# A nanobody against PTS glucose transporter subunit IIA

The target is PTS glucose transporter subunit IIA from Bacillota: MKKIKIYAPVDGVVRKLSYGKDAIFSKKILGDGCVIIPTDDKIYAPVTGKIGAMVDTGHAVGFISEDGVEVLVHIGMDTVNYEKDYFYLEKKVGDYVQAGDVIGHFDLKTLIYDERNVKTPVVIPTKKDKIKINLLKEGPIDLETEIMEIVF

The starting nanobody, numbered sequentially along the chain: QVQLQESGGGLVQAGGSLRLSCTASGRTFSRYTMGWFRQAPGKEREFVATVLGSDDTTDYADSVKGRFTISRDNAKNTVYLQMNSLKPEDTAVYYCAAASVNVLRFMVLFSYWGQGTQVTVSS

Folding the sequences together gives this model.
């Protein structure tokens, strides 16, 4: 039996995934996990491993741990038709990272001012019959907080 | 919309080689991440290899690393999987897949799939 800890990829307040109320995330189409309401503008690696996915706008980044666990971090829930650049990533797909490394930042204050959704799902796309996901905490968190444990 | 057509599957003896091809229809092949996945009878579909559209970065499942090579030819809208040193455990239906984002594994992010081609490795 192997266990992997998932660290907070943004500072904020963590809640159960259902809190987000988005149909795609709340129905776990992209996997089970949690949602974070960010309180700061830095994005951190949630696991040691490599960056395995990145959308062109920068609002969604996937990570692959050294043990092969996939973590998807998706900043915002209504993320279509951005008229401005809000996300500034310093890494690319293939880059190696350690948990807690800064991978970029986003304009949280501008997103809030522009009335864009900032709720941040953190989901594990691996099928649930192969892993168990334990949410370790709800409430305030930062880059040093273990927010989930993956057992497989 | 992208349509994918695999070819090159077949029966091969252990230790042999096979080259799979996947031709994509549609407008902008060079922007897509291309990948190969496989599914053995009674098992879940699993990642085999990917190649990005942006810079040709590749990734491989540990079980095939060193034996399989993914490559792409953007002029022909084709991705290839060269499979060397084949083992009976490589027997599966192999699927070509495409994603509109840079993605190395994350099967859930691949939106377009071929119908698959059978590879059977006899001992």
């Amino acid at each position: 039996m192997k266990k992997i800890k998932i660290y907070a990829p943004v500072d904020g307040v963590v809640r159960k995934l259902s809190y987000g109320k988005d149909a795609i995330f709340s129905k776990k189409i992209l996997g089970d996990g949690c949602v974070i309401i960010p309180t700061d503008d830095k994005i951190y690696a949630p696991v040691t491993g490599k960056i395995g996915a990145m959308v062109d706008t920068g609002h969604a980044v996937g990570f692959i741990s050294e043990d092969g666990v996939e973590v998807l971090v998706h900043i915002g829930m209504d993320t279509v038709n951005y008229e401005k650049d809000y996300f500034y990533l310093e890494k690319k797909v293939g880059d190696y990272v350690q948990a807690g490394d800064v991978i970029g930042h986003f304009d949280l204050k501008t997103l809030i001012y522009d009335e864009r959704n900032v709720k941040t799902p953190v989901v594990i796309p691996t099928k649930k019959d192969k892993i168990k996901i334990n949410l370790l905490k709800e409430g305030p968190i930062d880059l040093e907080t273990e927010i989930m444990e993956i057992v497989f | 919309q992208v349509q994918l057509q695999e070819s090159g599957g077949g029966l091969v003896q252990a230790g042999g080689s096979l080259r799979l091809s996947c031709t994509a229809s549609g407008r902008t092949f060079s922007r897509y991440t291309m990948g190969w996945f496989r599914q053995a009878p009674g098992k879940e579909r699993e990642f085999v290899a990917t190649v990005l559209g942006s810079d040709d970065t590749t990734d491989y499942a540990d079980s095939v690393k060193g034996r399989f090579t993914i490559s792409r030819d953007n002029a022909k809208n084709t991705v290839y999987l060269q499979m060397n040193s084949l083992k009976p455990e490589d027997t599966a239906v192999y699927y070509c897949a495409a994603a509109s984002v840079n993605v190395l594994r994350f099967m859930v992010l691949f939106s377009y799939w071929g119908q698959g081609t059978q590879v059977t490795v006899s001992s």

All structures and binding outcomes here are computed predictions, and none has been tested by experiment.

## CDR3 and the surface around target Gly52

The binder with R105K is a weaker predicted hit than the template, meaning the best design so far, here the starting sequence. Arg105 in CDR3 rests against target Ile64, close to the like charge of target Lys50. Lysine keeps the Ile64 contact and is no longer near Lys50, so the contacts leave the loss unexplained. The replacement is dropped.

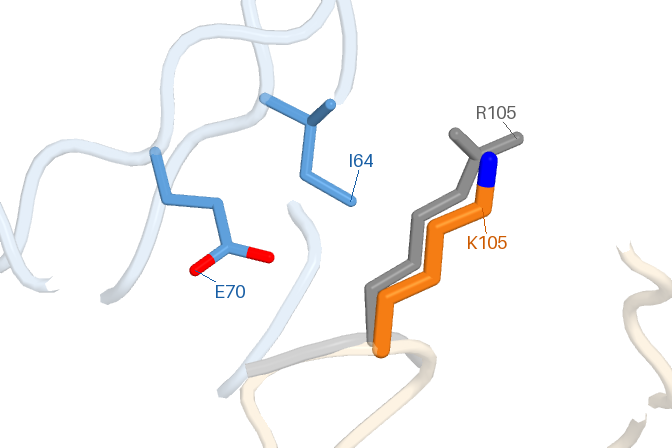
R105K beside target Ile64 and Glu70, with the old side chain gray, the new one orange and target residues blue. The close-ups each come from a single predicted structure, whose polar contacts are dashed; only those that persist from model to model count as bonds in the text.

The predicted outcome for D59S, V101F and F106E together is a large loss, with no reliable docking. In the template, Asp59 in CDR2 forms a salt bridge with target Lys50, and Val101 in CDR3 touches target Val55. Phe106 nestles among target Gly52, Ala53, Gly62, Phe63, Ile64, Glu70, Val71 and Pro125, and its backbone hydrogen-bonds to Glu70. A carboxylate seems ill suited to this largely nonpolar pocket with an acidic neighbour, though the other replacements may share the blame.

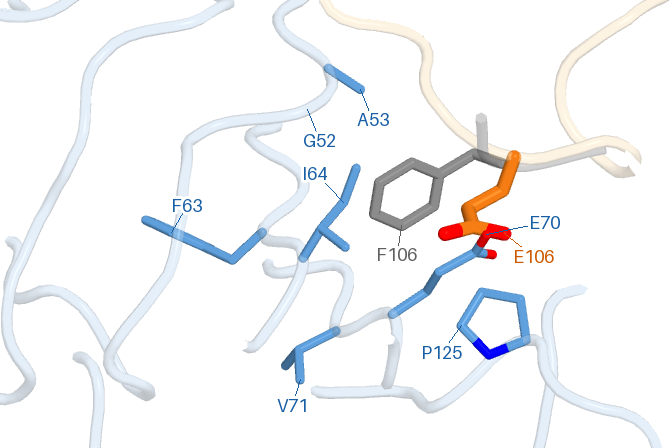
F106E laid onto the template's pose, with target residues including Phe63, Ile64, Glu70 and Pro125.

F106Y alone strongly disfavors predicted binding. Tyrosine adds only a hydroxyl to the ring, yet the model can no longer place the binder with confidence. The pocket probably has neither room nor a hydrogen-bonding partner for that group.

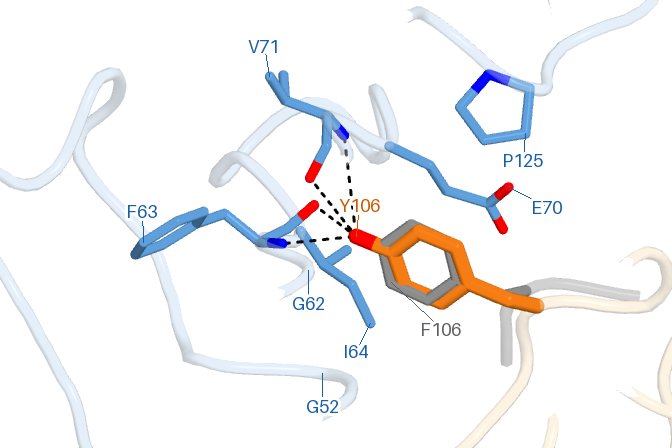
F106Y among target residues including Gly62, Phe63, Glu70 and Val71.

Set against the template, the variant with V103Q and L104T is far inferior in predicted binding and finds no convincing pose. Binder Val103 normally covers target Ala53. Leu104 lies against target Lys50, Gly52 and Val93, and pairs backbone to backbone with Gly52. Both replacements make this stretch more polar, which may spoil its fit against the target's strand, but their effects cannot be separated.

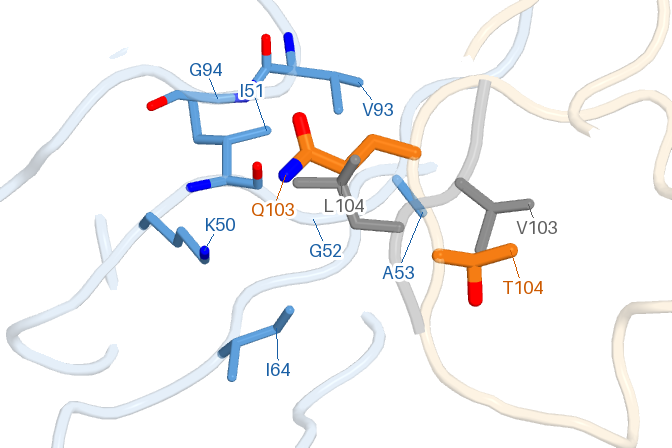
L104T and V103Q laid onto the template's pose, near target Lys50, Gly52, Ala53 and Val93.

If L104N is made alone, predicted binding is much poorer and the docking is again uncertain. Asparagine is roughly leucine's shape and can offer the same backbone hydrogen bond. The likely problem is a polar amide where leucine sets a nonpolar surface against target Val93.

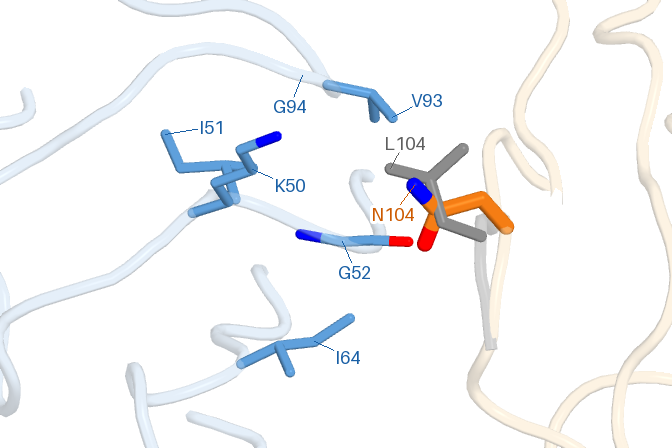
L104N near target Lys50, Gly52, Ile64 and Val93.

The binder bearing D59E and F106L is predicted to engage the target less tightly than the template does. Glu59 preserves the salt bridge to target Lys50. Leu106 touches only target Glu70 and Pro125, giving up the rest of the pocket and the backbone hydrogen bond, while binder Val108 loses Pro125. An underfilled pocket is the plausible cause, although neither replacement is tested alone.

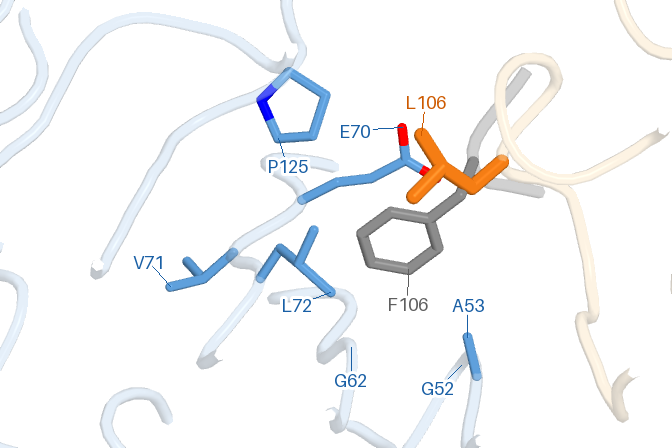
F106L with target residues including Gly52, Glu70, Val71 and Pro125.

The binder with V101A and F106L is a far weaker predicted hit, with no dependable pose. Alanine trims the side chain that meets target Val55, and leucine again removes the ring from the pocket. Since Leu106 still docks in the previous variant, the two reductions in size may compound each other.

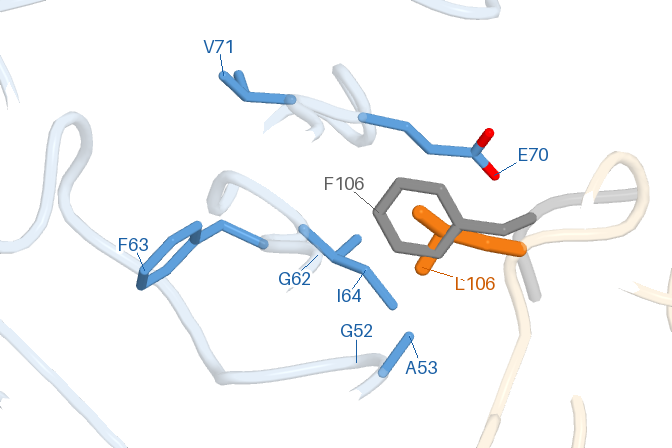
F106L with target residues including Ala53, Phe63, Ile64 and Glu70.

For L104Y, F106I and V108F together, the computed outcome is a large loss, and the binder's position is unresolved. Aromatic rings replace Leu104 and Val108, the latter normally against target Leu30 and Pro125, while a branched aliphatic chain takes over the pocket. The loop stays hydrophobic, which suggests that shape matters too. The starting sequence remains the template.

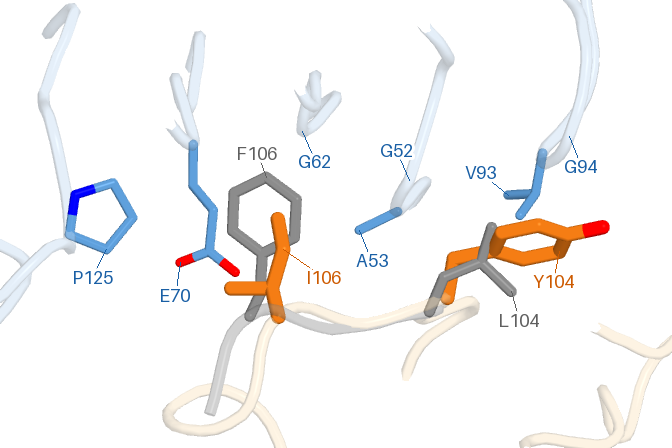
F106I and L104Y near target Gly52, Glu70, Val93 and Pro125.

## CDR3 and CDR2 near target Met54 and Val93

N102E, within the binder's CDR3, favors predicted binding. Like asparagine, glutamate pairs its backbone with target Met54 and touches target Val93, while binder Leu104 loses its contact with target Lys50. No new interaction accounts for the gain, although a backbone pairing can plausibly accommodate different side chains. This variant becomes the template.

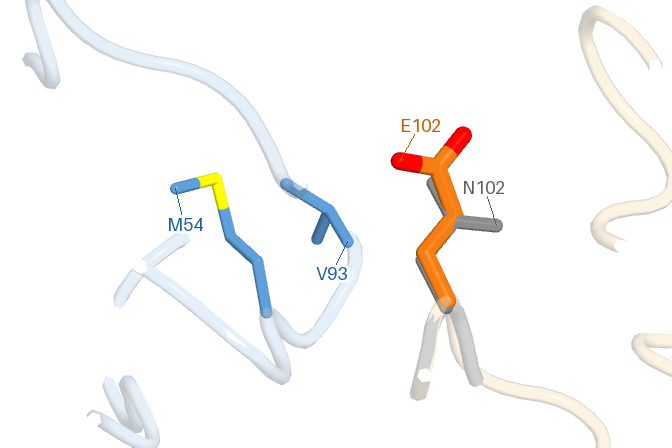
N102E beside target Met54 and Val93.

Compared with this new template, the variant with L52I, D59G and V103R is far inferior in modelled binding and does not dock reliably. In CDR2, isoleucine reshapes the side chain that meets target Val93, and glycine removes the charge paired with target Lys50. In CDR3, a long, charged arginine replaces the small valine over target Ala53. Any of these could contribute, and none is kept.

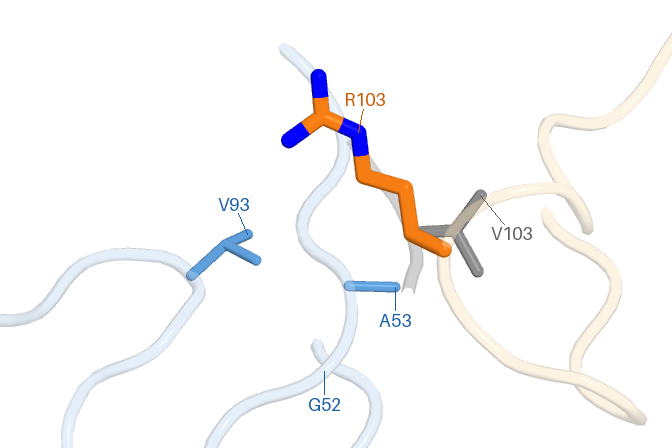
V103R near target Gly52, Ala53 and Val93.

If T33S and T57K are made, binding is expected to be better. Position 33 in CDR1 has no persistent target contact as either threonine or serine. Thr57 in CDR2 has none either, but Lys57 hydrogen-bonds to the backbone of target Val93. Lysine's reach is the natural explanation, although a contribution from Ser33 cannot be excluded. Both enter the template.

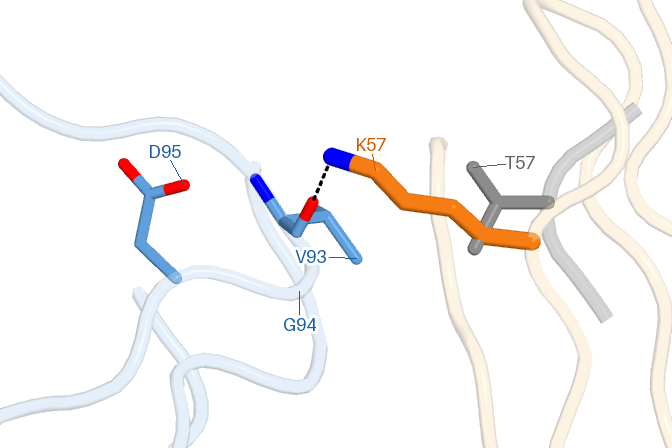
T57K beside target Val93, Gly94 and Asp95.

## Loop positions at the edge of the interface

The binder bearing S100D is predicted to engage the target much less tightly than the template does. Ser100 in CDR3 makes no lasting contact, whereas aspartate just grazes target Asp56. The binder shifts, and Phe106 loses its backbone hydrogen bond to target Glu70. Repulsion between the aspartates or a change in loop shape might be responsible, and the variant is set aside.

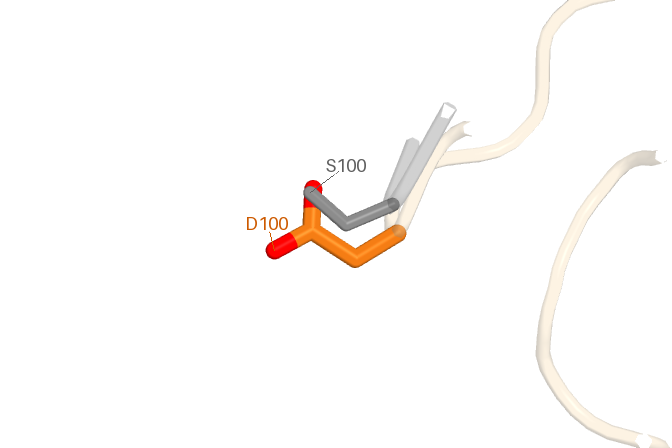
S100D, with no target residue close enough to be drawn.

The binder with D55G, S100D and F110Y is a stronger predicted hit than the template. Neither position 55 in CDR2 nor positions 100 and 110 in CDR3 touch the target consistently, before or after, and binder Glu102 loses its contact with target Val93. The contacts do not explain the gain. Asp100 is costly alone but acceptable here, so its effect evidently depends on context, perhaps through loop conformation or the charge removed at binder position 55. All three are carried forward.

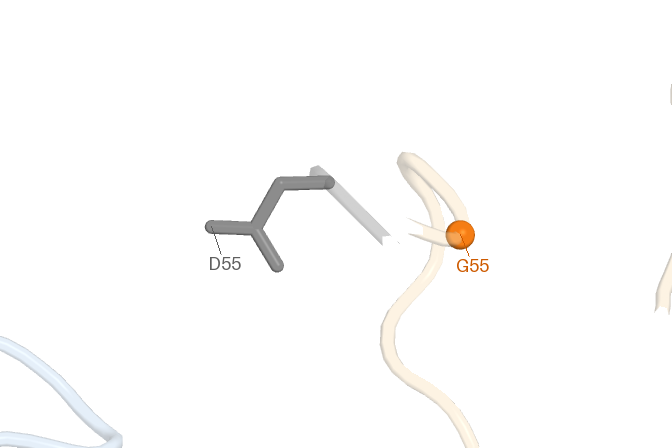
D55G with the old binder laid onto the new pose, and no target residue close enough to be drawn.

## CDR3 against the target's strands

The predicted outcome for L104S is a large loss, leaving no trustworthy pose. In the current template, Leu104 still pairs with the backbone of target Gly52 and leans on target Val93. Serine is small and polar, and as with asparagine, the missing nonpolar surface is the likely cause.

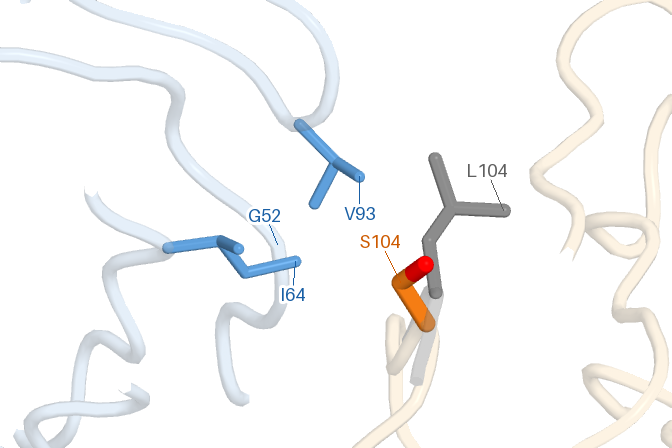
L104S near target Gly52, Ile64 and Val93.

Together, L52A, V101Y and F106N strongly disfavor modelled binding, and the docking is uncertain. Alanine shortens the CDR2 side chain on target Val93, and tyrosine adds bulk where Val101 now only brushes target Met54 and Val55. Asparagine puts a small polar group in place of the Phe106 ring. That replacement is the chief suspect given the other results at this position, but it is not isolated.

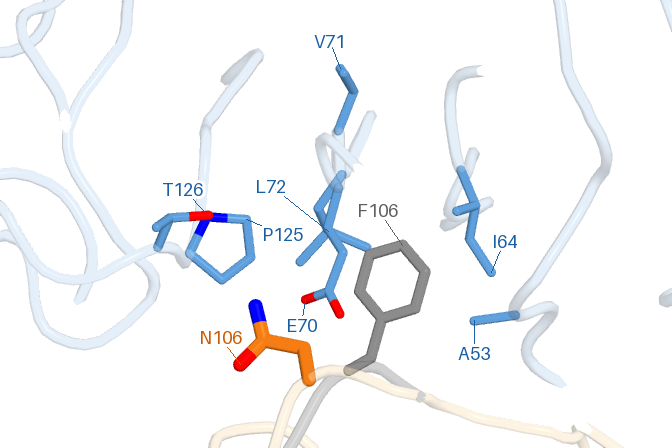
F106N laid onto the template's pose, with target residues including Ile64, Glu70, Val71 and Pro125.

Set against the template, the L104M variant is inferior in predicted binding. Methionine keeps the backbone pairing with target Gly52 and the contact with target Val93, and also reaches target Gly94, while binder Glu102 regains Val93. These added contacts do not explain a loss. Methionine's nonpolar chain may preserve the docking while fitting less well than branched leucine, which is retained.

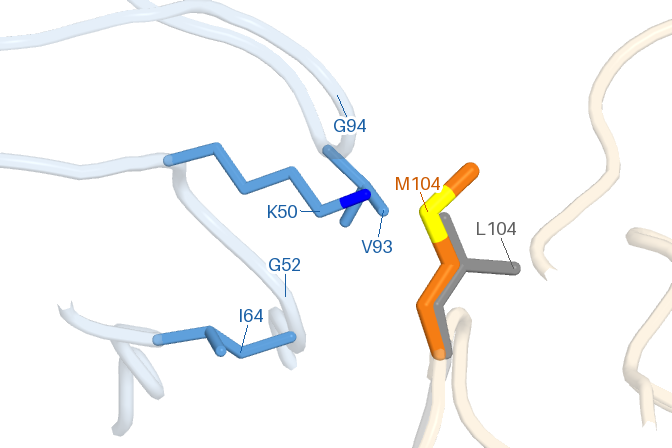
L104M near target Gly52, Val93 and Gly94.

## What this target wants

The best design carries T33S, D55G, T57K, S100D, N102E and F110Y, and is predicted to bind far better than the start, with a confidently modelled interface.

Its sequence is: QVQLQESGGGLVQAGGSLRLSCTASGRTFSRYSMGWFRQAPGKEREFVATVLGSGDKTDYADSVKGRFTISRDNAKNTVYLQMNSLKPEDTAVYYCAAADVEVLRFMVLYSYWGQGTQVTVSS

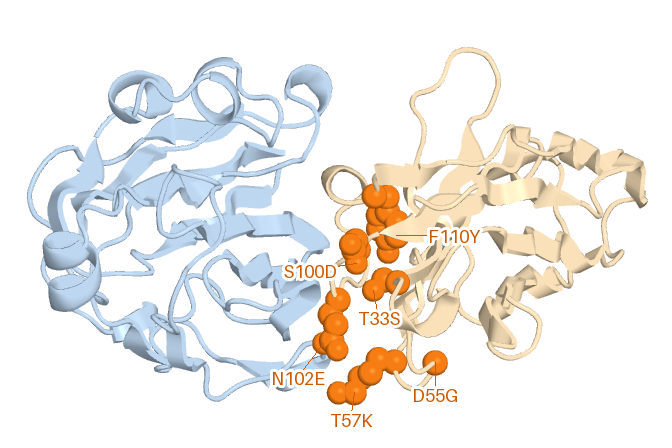
The final complex, with the target pale blue, the binder pale orange and side chains that differ from the start as orange spheres.

The predictions favor a CDR3 that pairs its backbone with target Met54 and Gly52, through binder positions 102 and 104, and sets nonpolar side chains against the surrounding surface. Position 106 wants phenylalanine in the pocket that includes target Phe63, Ile64 and Val71, and position 104 wants leucine against target Val93. Glutamate is preferred to asparagine at 102, and arginine to lysine at 105. Binder Val103 and Val108 extend the nonpolar contact, though neither is varied alone.

Around this core, the favored design has CDR2 Leu52 on target Val93, Lys57 reaching that residue's backbone, and an acid at 59 facing target Lys50. Framework Glu44, never varied, forms a salt bridge with target Lys127.

The predictions argue against polar side chains at binder position 104, against even an added hydroxyl at 106, and against Asp100 without its accompanying replacements. They favor preserving the hydrophobic core of CDR3 and exploring the positions around it.